The target is a Nudix hydrolase domain-containing protein from Streptomyces.

Target sequence: MASVGTPGLHDPGRLVGRDRAVGGEPVTNPGTHHPGTPLIARVLLTDATNRVLIVHTIGSVPRWILPGGLVDAQESPRAAARREVQEELGLDVEVGPLLTQEWTPPRTPGRRARLTFYFTGPQLSHEDVARIALQETEVDAMAWAERDRARELLPTTVALHVGGPLHAYSGSTYYFEHPPRREHDHLID

Starting minibinder sequence: MRRRRVTFRASFGGRLREIEATLYDDGSVDIIYRLRVRRNLPPVGSARSEDEVIALARRVARRR

Folding the sequences together gives this model.
Amino acid sequence: MASVGTPGLHDPGRLVGRDRAVGGEPVTNPGTHHPGTPLIARVLLTDATNRVLIVHTIGSVPRWILPGGLVDAQESPRAAARREVQEELGLDVEVGPLLTQEWTPPRTPGRRARLTFYFTGPQLSHEDVARIALQETEVDAMAWAERDRARELLPTTVALHVGGPLHAYSGSTYYFEHPPRREHDHLID
Amino acid sequence: MRRRRVTFRASFGGRLREIEATLYDDGSVDIIYRLRVRRNLPPVGSARSEDEVIALARRVARRR
């Protein structure tokens, strides 16, 4: 008897989006005052012992981060996640289910609010790990770190999505929203 | 928590890599692979897996 393959584990009835007011902002030409909200896609890659792959970026703010980056125009977040892994690590991986969506308000001058998609990625084989080739113009180091250690190295907002409390959300995609920075809190130095 | 850090070179995945390992009192080890290879570090061996890289790191740390 022939069998038919089953699609992935995605929940097709789950909507991902935001409620932006209709008719709020005037339409302007590019480069004026409404640049939109950046979308970011990142991937949680693990090895056989459940360590997490993190990369150290080169740029104006060097940091440890999960593999990933900005979603390009005309690109889905899942496609961006796959592309970023290929660019940064030289691996072509199948990106798994969405783990978390995260809204981050602007917290410093010049930084925009952003929506980040955190995808699960595959557990990499030893051969895959040995073949990783870092993109020298953007990444200067990588680490396979235990979950607790990865959380110490990662920015606080990213660390929430790597092991620990977030693993208690088994089976469900989670939406997480950071509170906005308080403007009236004069006790924050 | 006490920790010890060692830096060495080793072949992994057919590439000579500079490796920074941090060894913790609880036996865990963090491994960082860097693109830049410092010419004055002796290579200590080769590895075919992350576990073998960790074993090399422990051997280097035992040499003091």

All structures and effects on binding described here were computed by a prediction model, and none was measured in a lab.

Step 1 made two edits to the binder, I32V in its third strand and E50Y in its helix. The starting design had no reliably placed binding mode, so neither old residue had assignable contacts. In the computational screen, the pair was predicted to weaken binding. The variant could not be placed reliably either, leaving the loss unexplained, and the starting design remained the current lead.

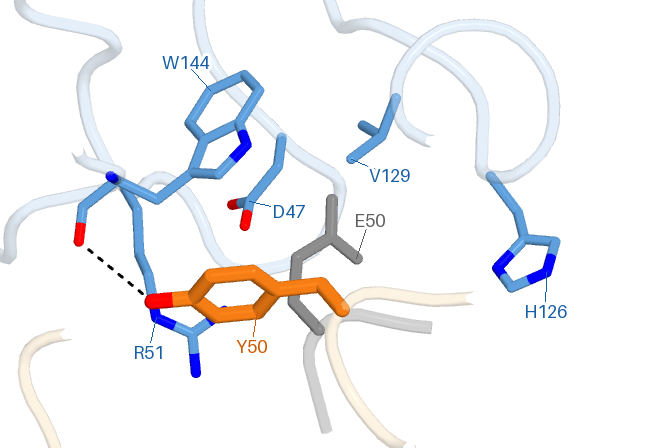
E50Y with the old side chain in gray, the new one in orange, and target residues D47, R51, H126, V129 and W144 in blue. Only one of the repeated predictions is pictured each time, with dashes for its possible hydrogen bonds; the text follows the consensus of the predictions, so the two can differ.

Step 2 put two aromatics into the third strand, D30F and I32Y, replacing an acid and a branched hydrophobe with no known partners. With these edits, the binder was expected to grip the target more loosely than the current lead. No trustworthy contacts emerged to say why, and both were dropped.

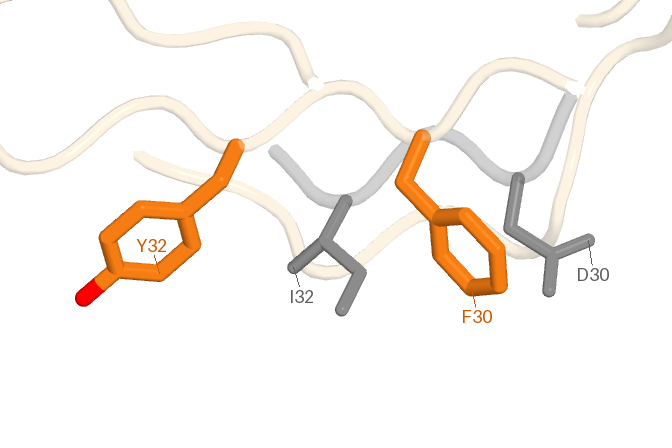
D30F and I32Y, with no target residue near enough to draw.

Step 3 trimmed three side chains, none with established contacts: F12L in the first strand, R15G in the second and L35A in a loop. The variant showed a predicted loss of affinity and was set aside. Its position on the target stayed uncertain, so the cause did too.

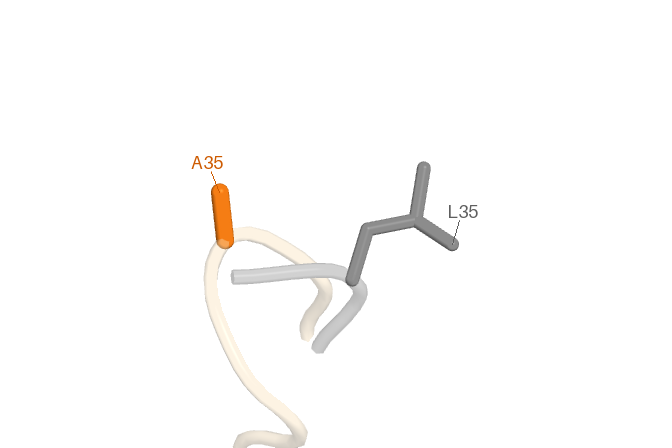
L35A, with no target residue within drawing range.

Step 4 combined Y24H in the second strand with D30Q in the third, shrinking a ring and removing a charge at positions with no defined partners. With both applied, the modelled hold on the target weakened. Again there was no dependable interface to interpret, and neither edit was kept.

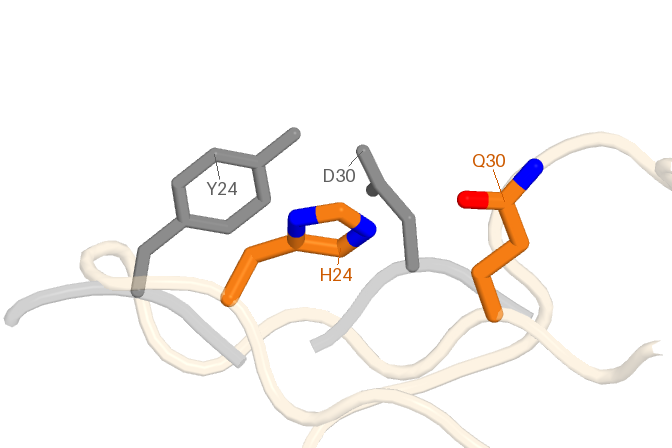
Y24H and D30Q, with no target residue close enough to show.

Step 5 tried I32V and Y33P in the third strand and L35M just beyond it, a stretch still without assignable contacts. The screen predicted weaker binding, and the current lead stood. Proline lacks a backbone NH and generally suits strands poorly, but with three edits and no credible complex, that explanation was only a guess.

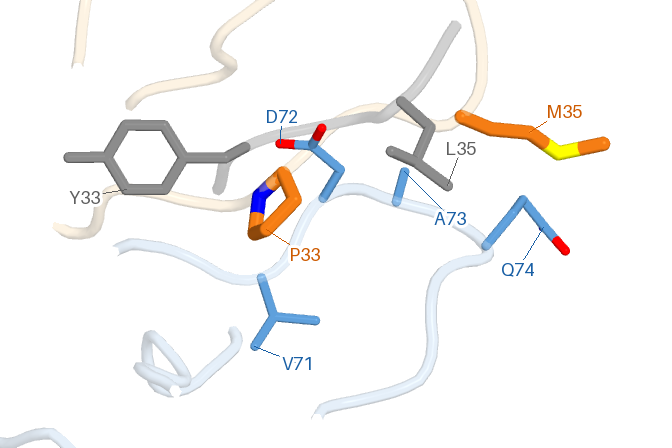
Y33P and L35M with target residues V71, D72, A73 and Q74.

Step 6 replaced two neighboring helix acids, whose partners were unknown, through E50F and D51Q. Once these edits were made, the binder was expected to hold the target less tightly. Its placement remained too uncertain to supply a reason, and the pair was discarded.

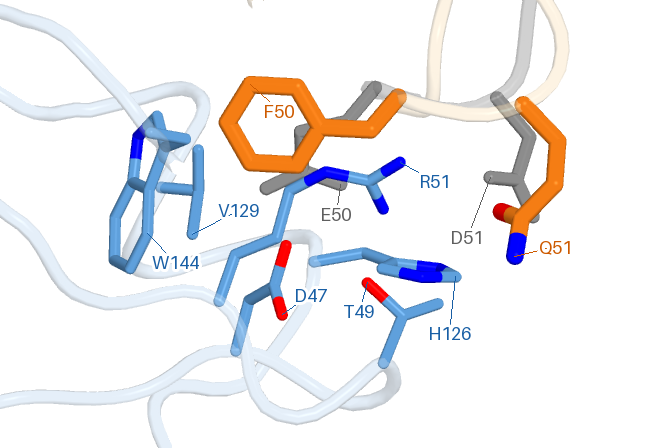
E50F and D51Q with target residues D47, T49, R51, H126, V129 and W144.

Step 7 paired G13S in a loop with R17L in the second strand, where neither old residue had a defined contact. Predicted affinity came out about level with the current lead. The binder still found no convincing seat on the target, and the starting sequence carried on.

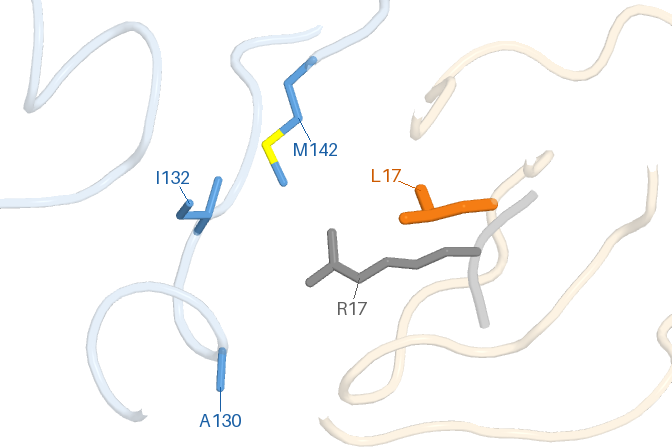
R17L with target residues A130, I132 and M142.

Step 8 made S49T in the loop before the helix and E50L in the helix, again at positions without established partners. With these applied, predicted binding strengthened greatly, and the variant became the current lead. The binder now had a well-defined placement, with its T49 resting against target H126 and its L50 against target D47 and W144. Leucine plausibly suited a tryptophan surface beside an acid better than a negatively charged glutamate did, and threonine added a methyl group for packing. The two edits arrived together, so neither could take sole credit.

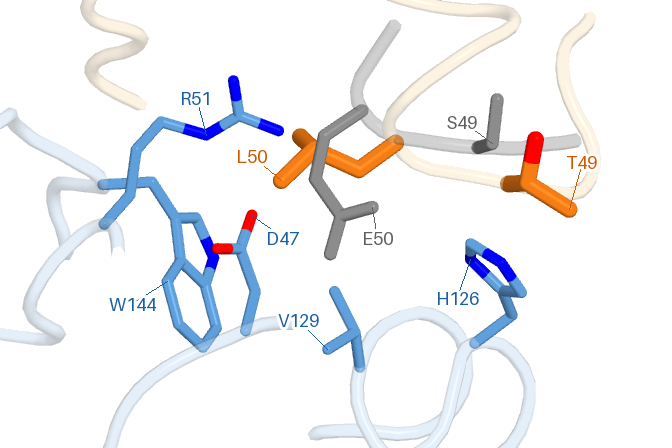
S49T and E50L with target residues D47, R51, H126, V129 and W144.

Step 9 tried Y24F and L50F. Binder Y24 had lain against target R149 and hydrogen-bonded to it, while L50 had touched target D47 and W144. In the screen, the pair was predicted to weaken binding sharply and was rejected. The defined placement was gone. Losing the tyrosine hydroxyl, crowding a ring into the leucine's space, or both could have been responsible.

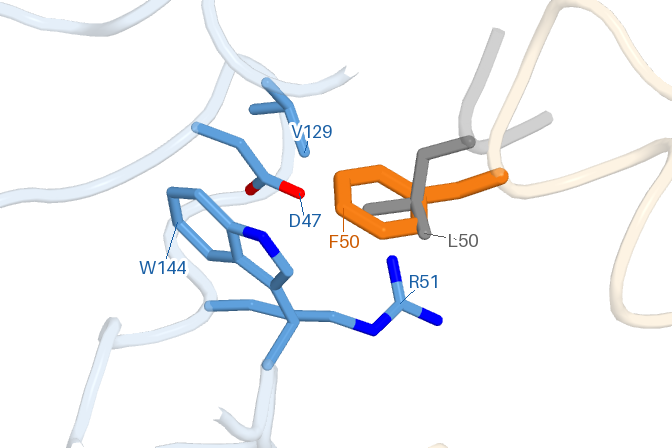
L50F with target residues D47, R51, V129 and W144.

Step 10 was the single edit R34N in the third strand, where the arginine had only grazed target D140 and A141. With asparagine there, the binder was expected to grip far more loosely, so R34 stayed. The variant had no reliable placement. Such light contacts did not explain so large a loss, though a longer-range attraction between arginine and the acidic D140 may have mattered.

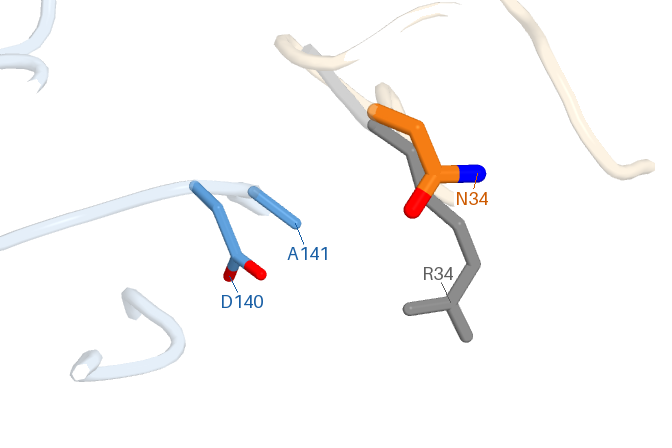
R34N with target residues D140 and A141.

Step 11 combined Y24F with two third-strand edits, S28D and I31V. Binder Y24 and S28 had both hydrogen-bonded to target R149, and the backbone of I31 had paired with that of target W144. The variant showed a large predicted loss of affinity and was dropped. It no longer docked convincingly, even though an aspartate near an arginine looks attractive on paper. Removing two hydroxyls around R149 was one possible cause, but no edit was isolated.

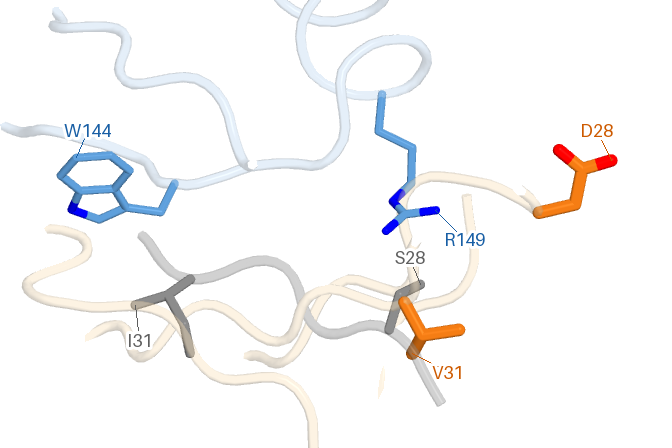
S28D and I31V with target residues W144 and R149.

Step 12 made V29A and D30P in the third strand. Binder V29 had brushed target R51, W144 and R149. D30 had sat against target A145 and R149, forming a salt bridge with the latter and a hydrogen bond to the backbone of E146. With both edits applied, modelled binding weakened severely, and the current lead stood. No dependable contacts remained. Proline may have distorted the strand right beside its backbone pairing with the target, although the smaller alanine could also have contributed.

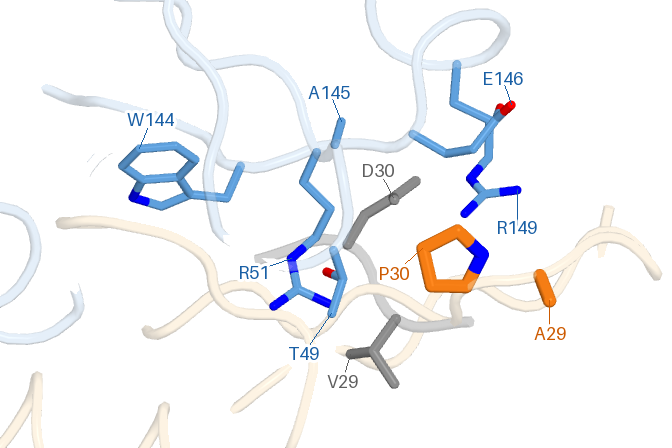
V29A and D30P with target residues R51, W144, A145, E146 and R149.

Step 13 introduced three beta-branched residues through S28T, D30V and L35I. Binder S28 and D30 had held target R149 by a hydrogen bond and a salt bridge, respectively. L35 had leaned on target L134, E136 and D140 and paired with the D140 backbone. The screen predicted much stronger binding, and all three edits entered the current lead.

T28 kept the hydrogen bond to R149 and added packing against target E146. V30 gave up the aspartate's polar contacts but still covered A145 and R149, while binder D26 picked up a salt bridge to that arginine. I35 made the same contacts as the leucine. Beta-branched residues favor extended backbones, so the set may have steadied the pairing strand, though their individual shares were unknown.

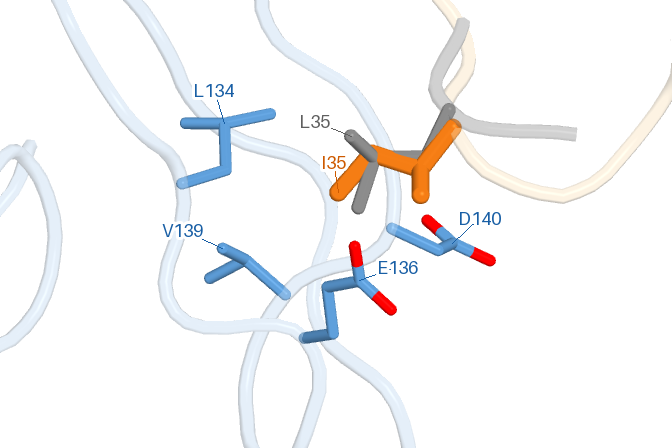
L35I with target residues L134, E136, V139 and D140.

Step 14 tested R17Q in the second strand, where the arginine had hydrogen-bonded to the backbone of target A130 and I132. After this edit, the binder was expected to grip about as tightly as the current lead, which was retained. Q17 made no lasting contact, but binder R15 gained a hydrogen bond to the I132 backbone, which may have compensated.

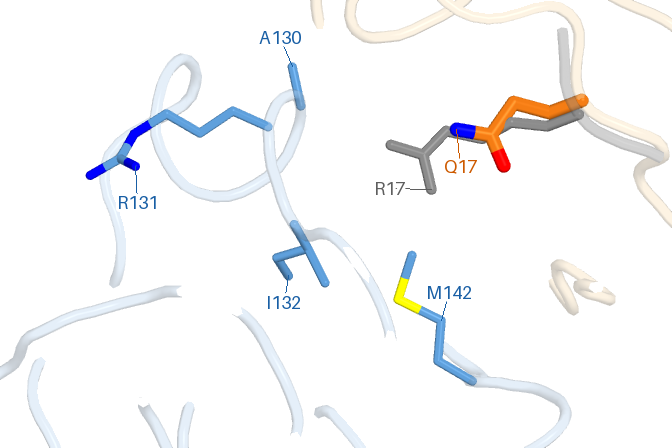
R17Q with target residues A130, R131, I132 and M142.

Step 15 made L50Y alone, replacing the helix leucine that had nestled against target W144. Predicted affinity fell steeply, and leucine was kept. The variant could not be placed with any certainty. Every design with phenylalanine or tyrosine at position 50 had fared worse than its parent, and this one isolated the edit. The site probably had room for a compact aliphatic side chain but not for a rigid ring.

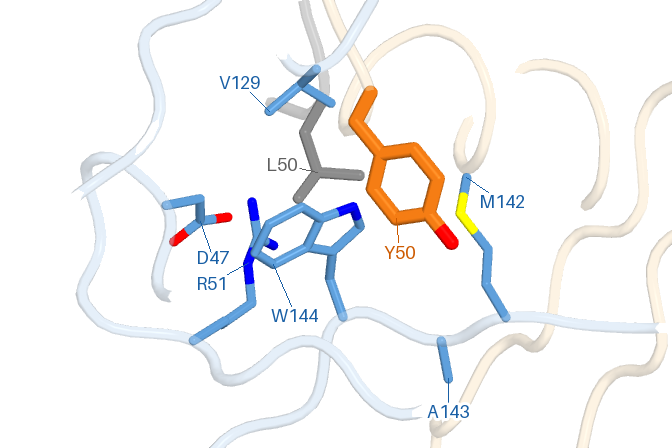
L50Y with target residues D47, R51, V129, M142, A143 and W144.

Step 16 tried R15Q in the second strand, where the arginine had made only glancing contact with target I132 and A133. With it applied, predicted binding remained about the same, and the edit was not adopted. Q15 had no persistent partner, suggesting that this position contributed little while R17 was present.

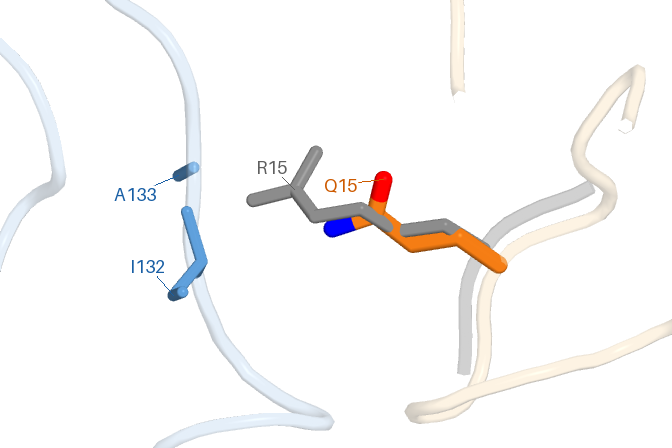
R15Q with target residues I132 and A133.

Step 17 removed a hydroxyl from the third strand through Y33F. The tyrosine had paired its backbone with target M142 and laid its ring against M142 and W144. In the screen, the edit was predicted to strengthen binding, and it joined the current lead. F33 kept the same contacts, so these alone did not explain the gain. A plain phenyl ring may have suited the nonpolar methionine and tryptophan surface better, with no hydroxyl to strip of water.

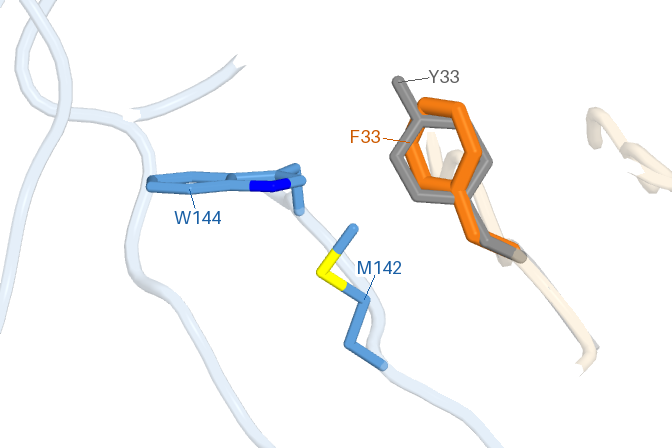
Y33F with target residues M142 and W144.

The best design overall carried S28T, D30V, Y33F, L35I, S49T and E50L. It was predicted to bind far better than the start, with a confidently modelled interface.

Final sequence: MRRRRVTFRASFGGRLREIEATLYDDGTVVIIFRIRVRRNLPPVGSARTLDEVIALARRVARRR

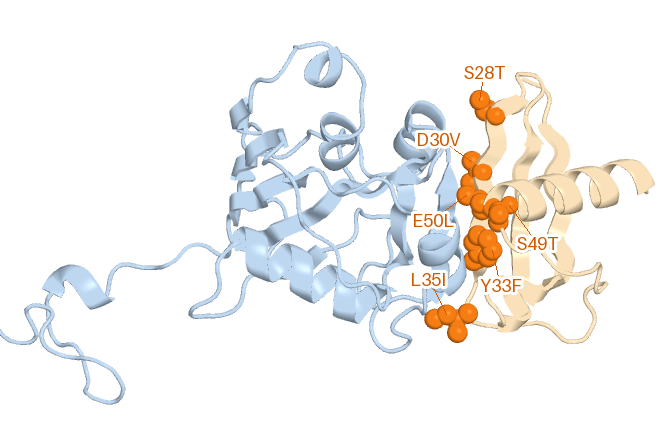
The whole final complex, with the target in pale blue, the binder in pale orange and side chains that differ from the start as orange spheres.

The predictions favored a binder that ran its third strand along target residues D140 to E146, with backbone hydrogen bonds from V29, I31, F33 and I35. Mostly nonpolar side chains suited this stretch: V30 on target A145 and R149, I32 on W64, F33 on M142 and W144, and I35 on L134, E136 and D140. Around target R149, the favored arrangement was the binder's Y24 ring, an acid at 26 and a small hydroxyl-bearing residue at 28.

Beside the strand, the models preferred leucine at binder position 50 against target W144, flanked by T49 on target H126 and D51 in a salt bridge with target R51. Binder F12 covered target V129 and A130, while R15 and R17 each tolerated glutamine separately. The clearest things to avoid were an aromatic ring at 50 and asparagine in place of R34. Prolines in the pairing strand and replacements of Y24 also accompanied predicted losses, though only ever alongside other edits.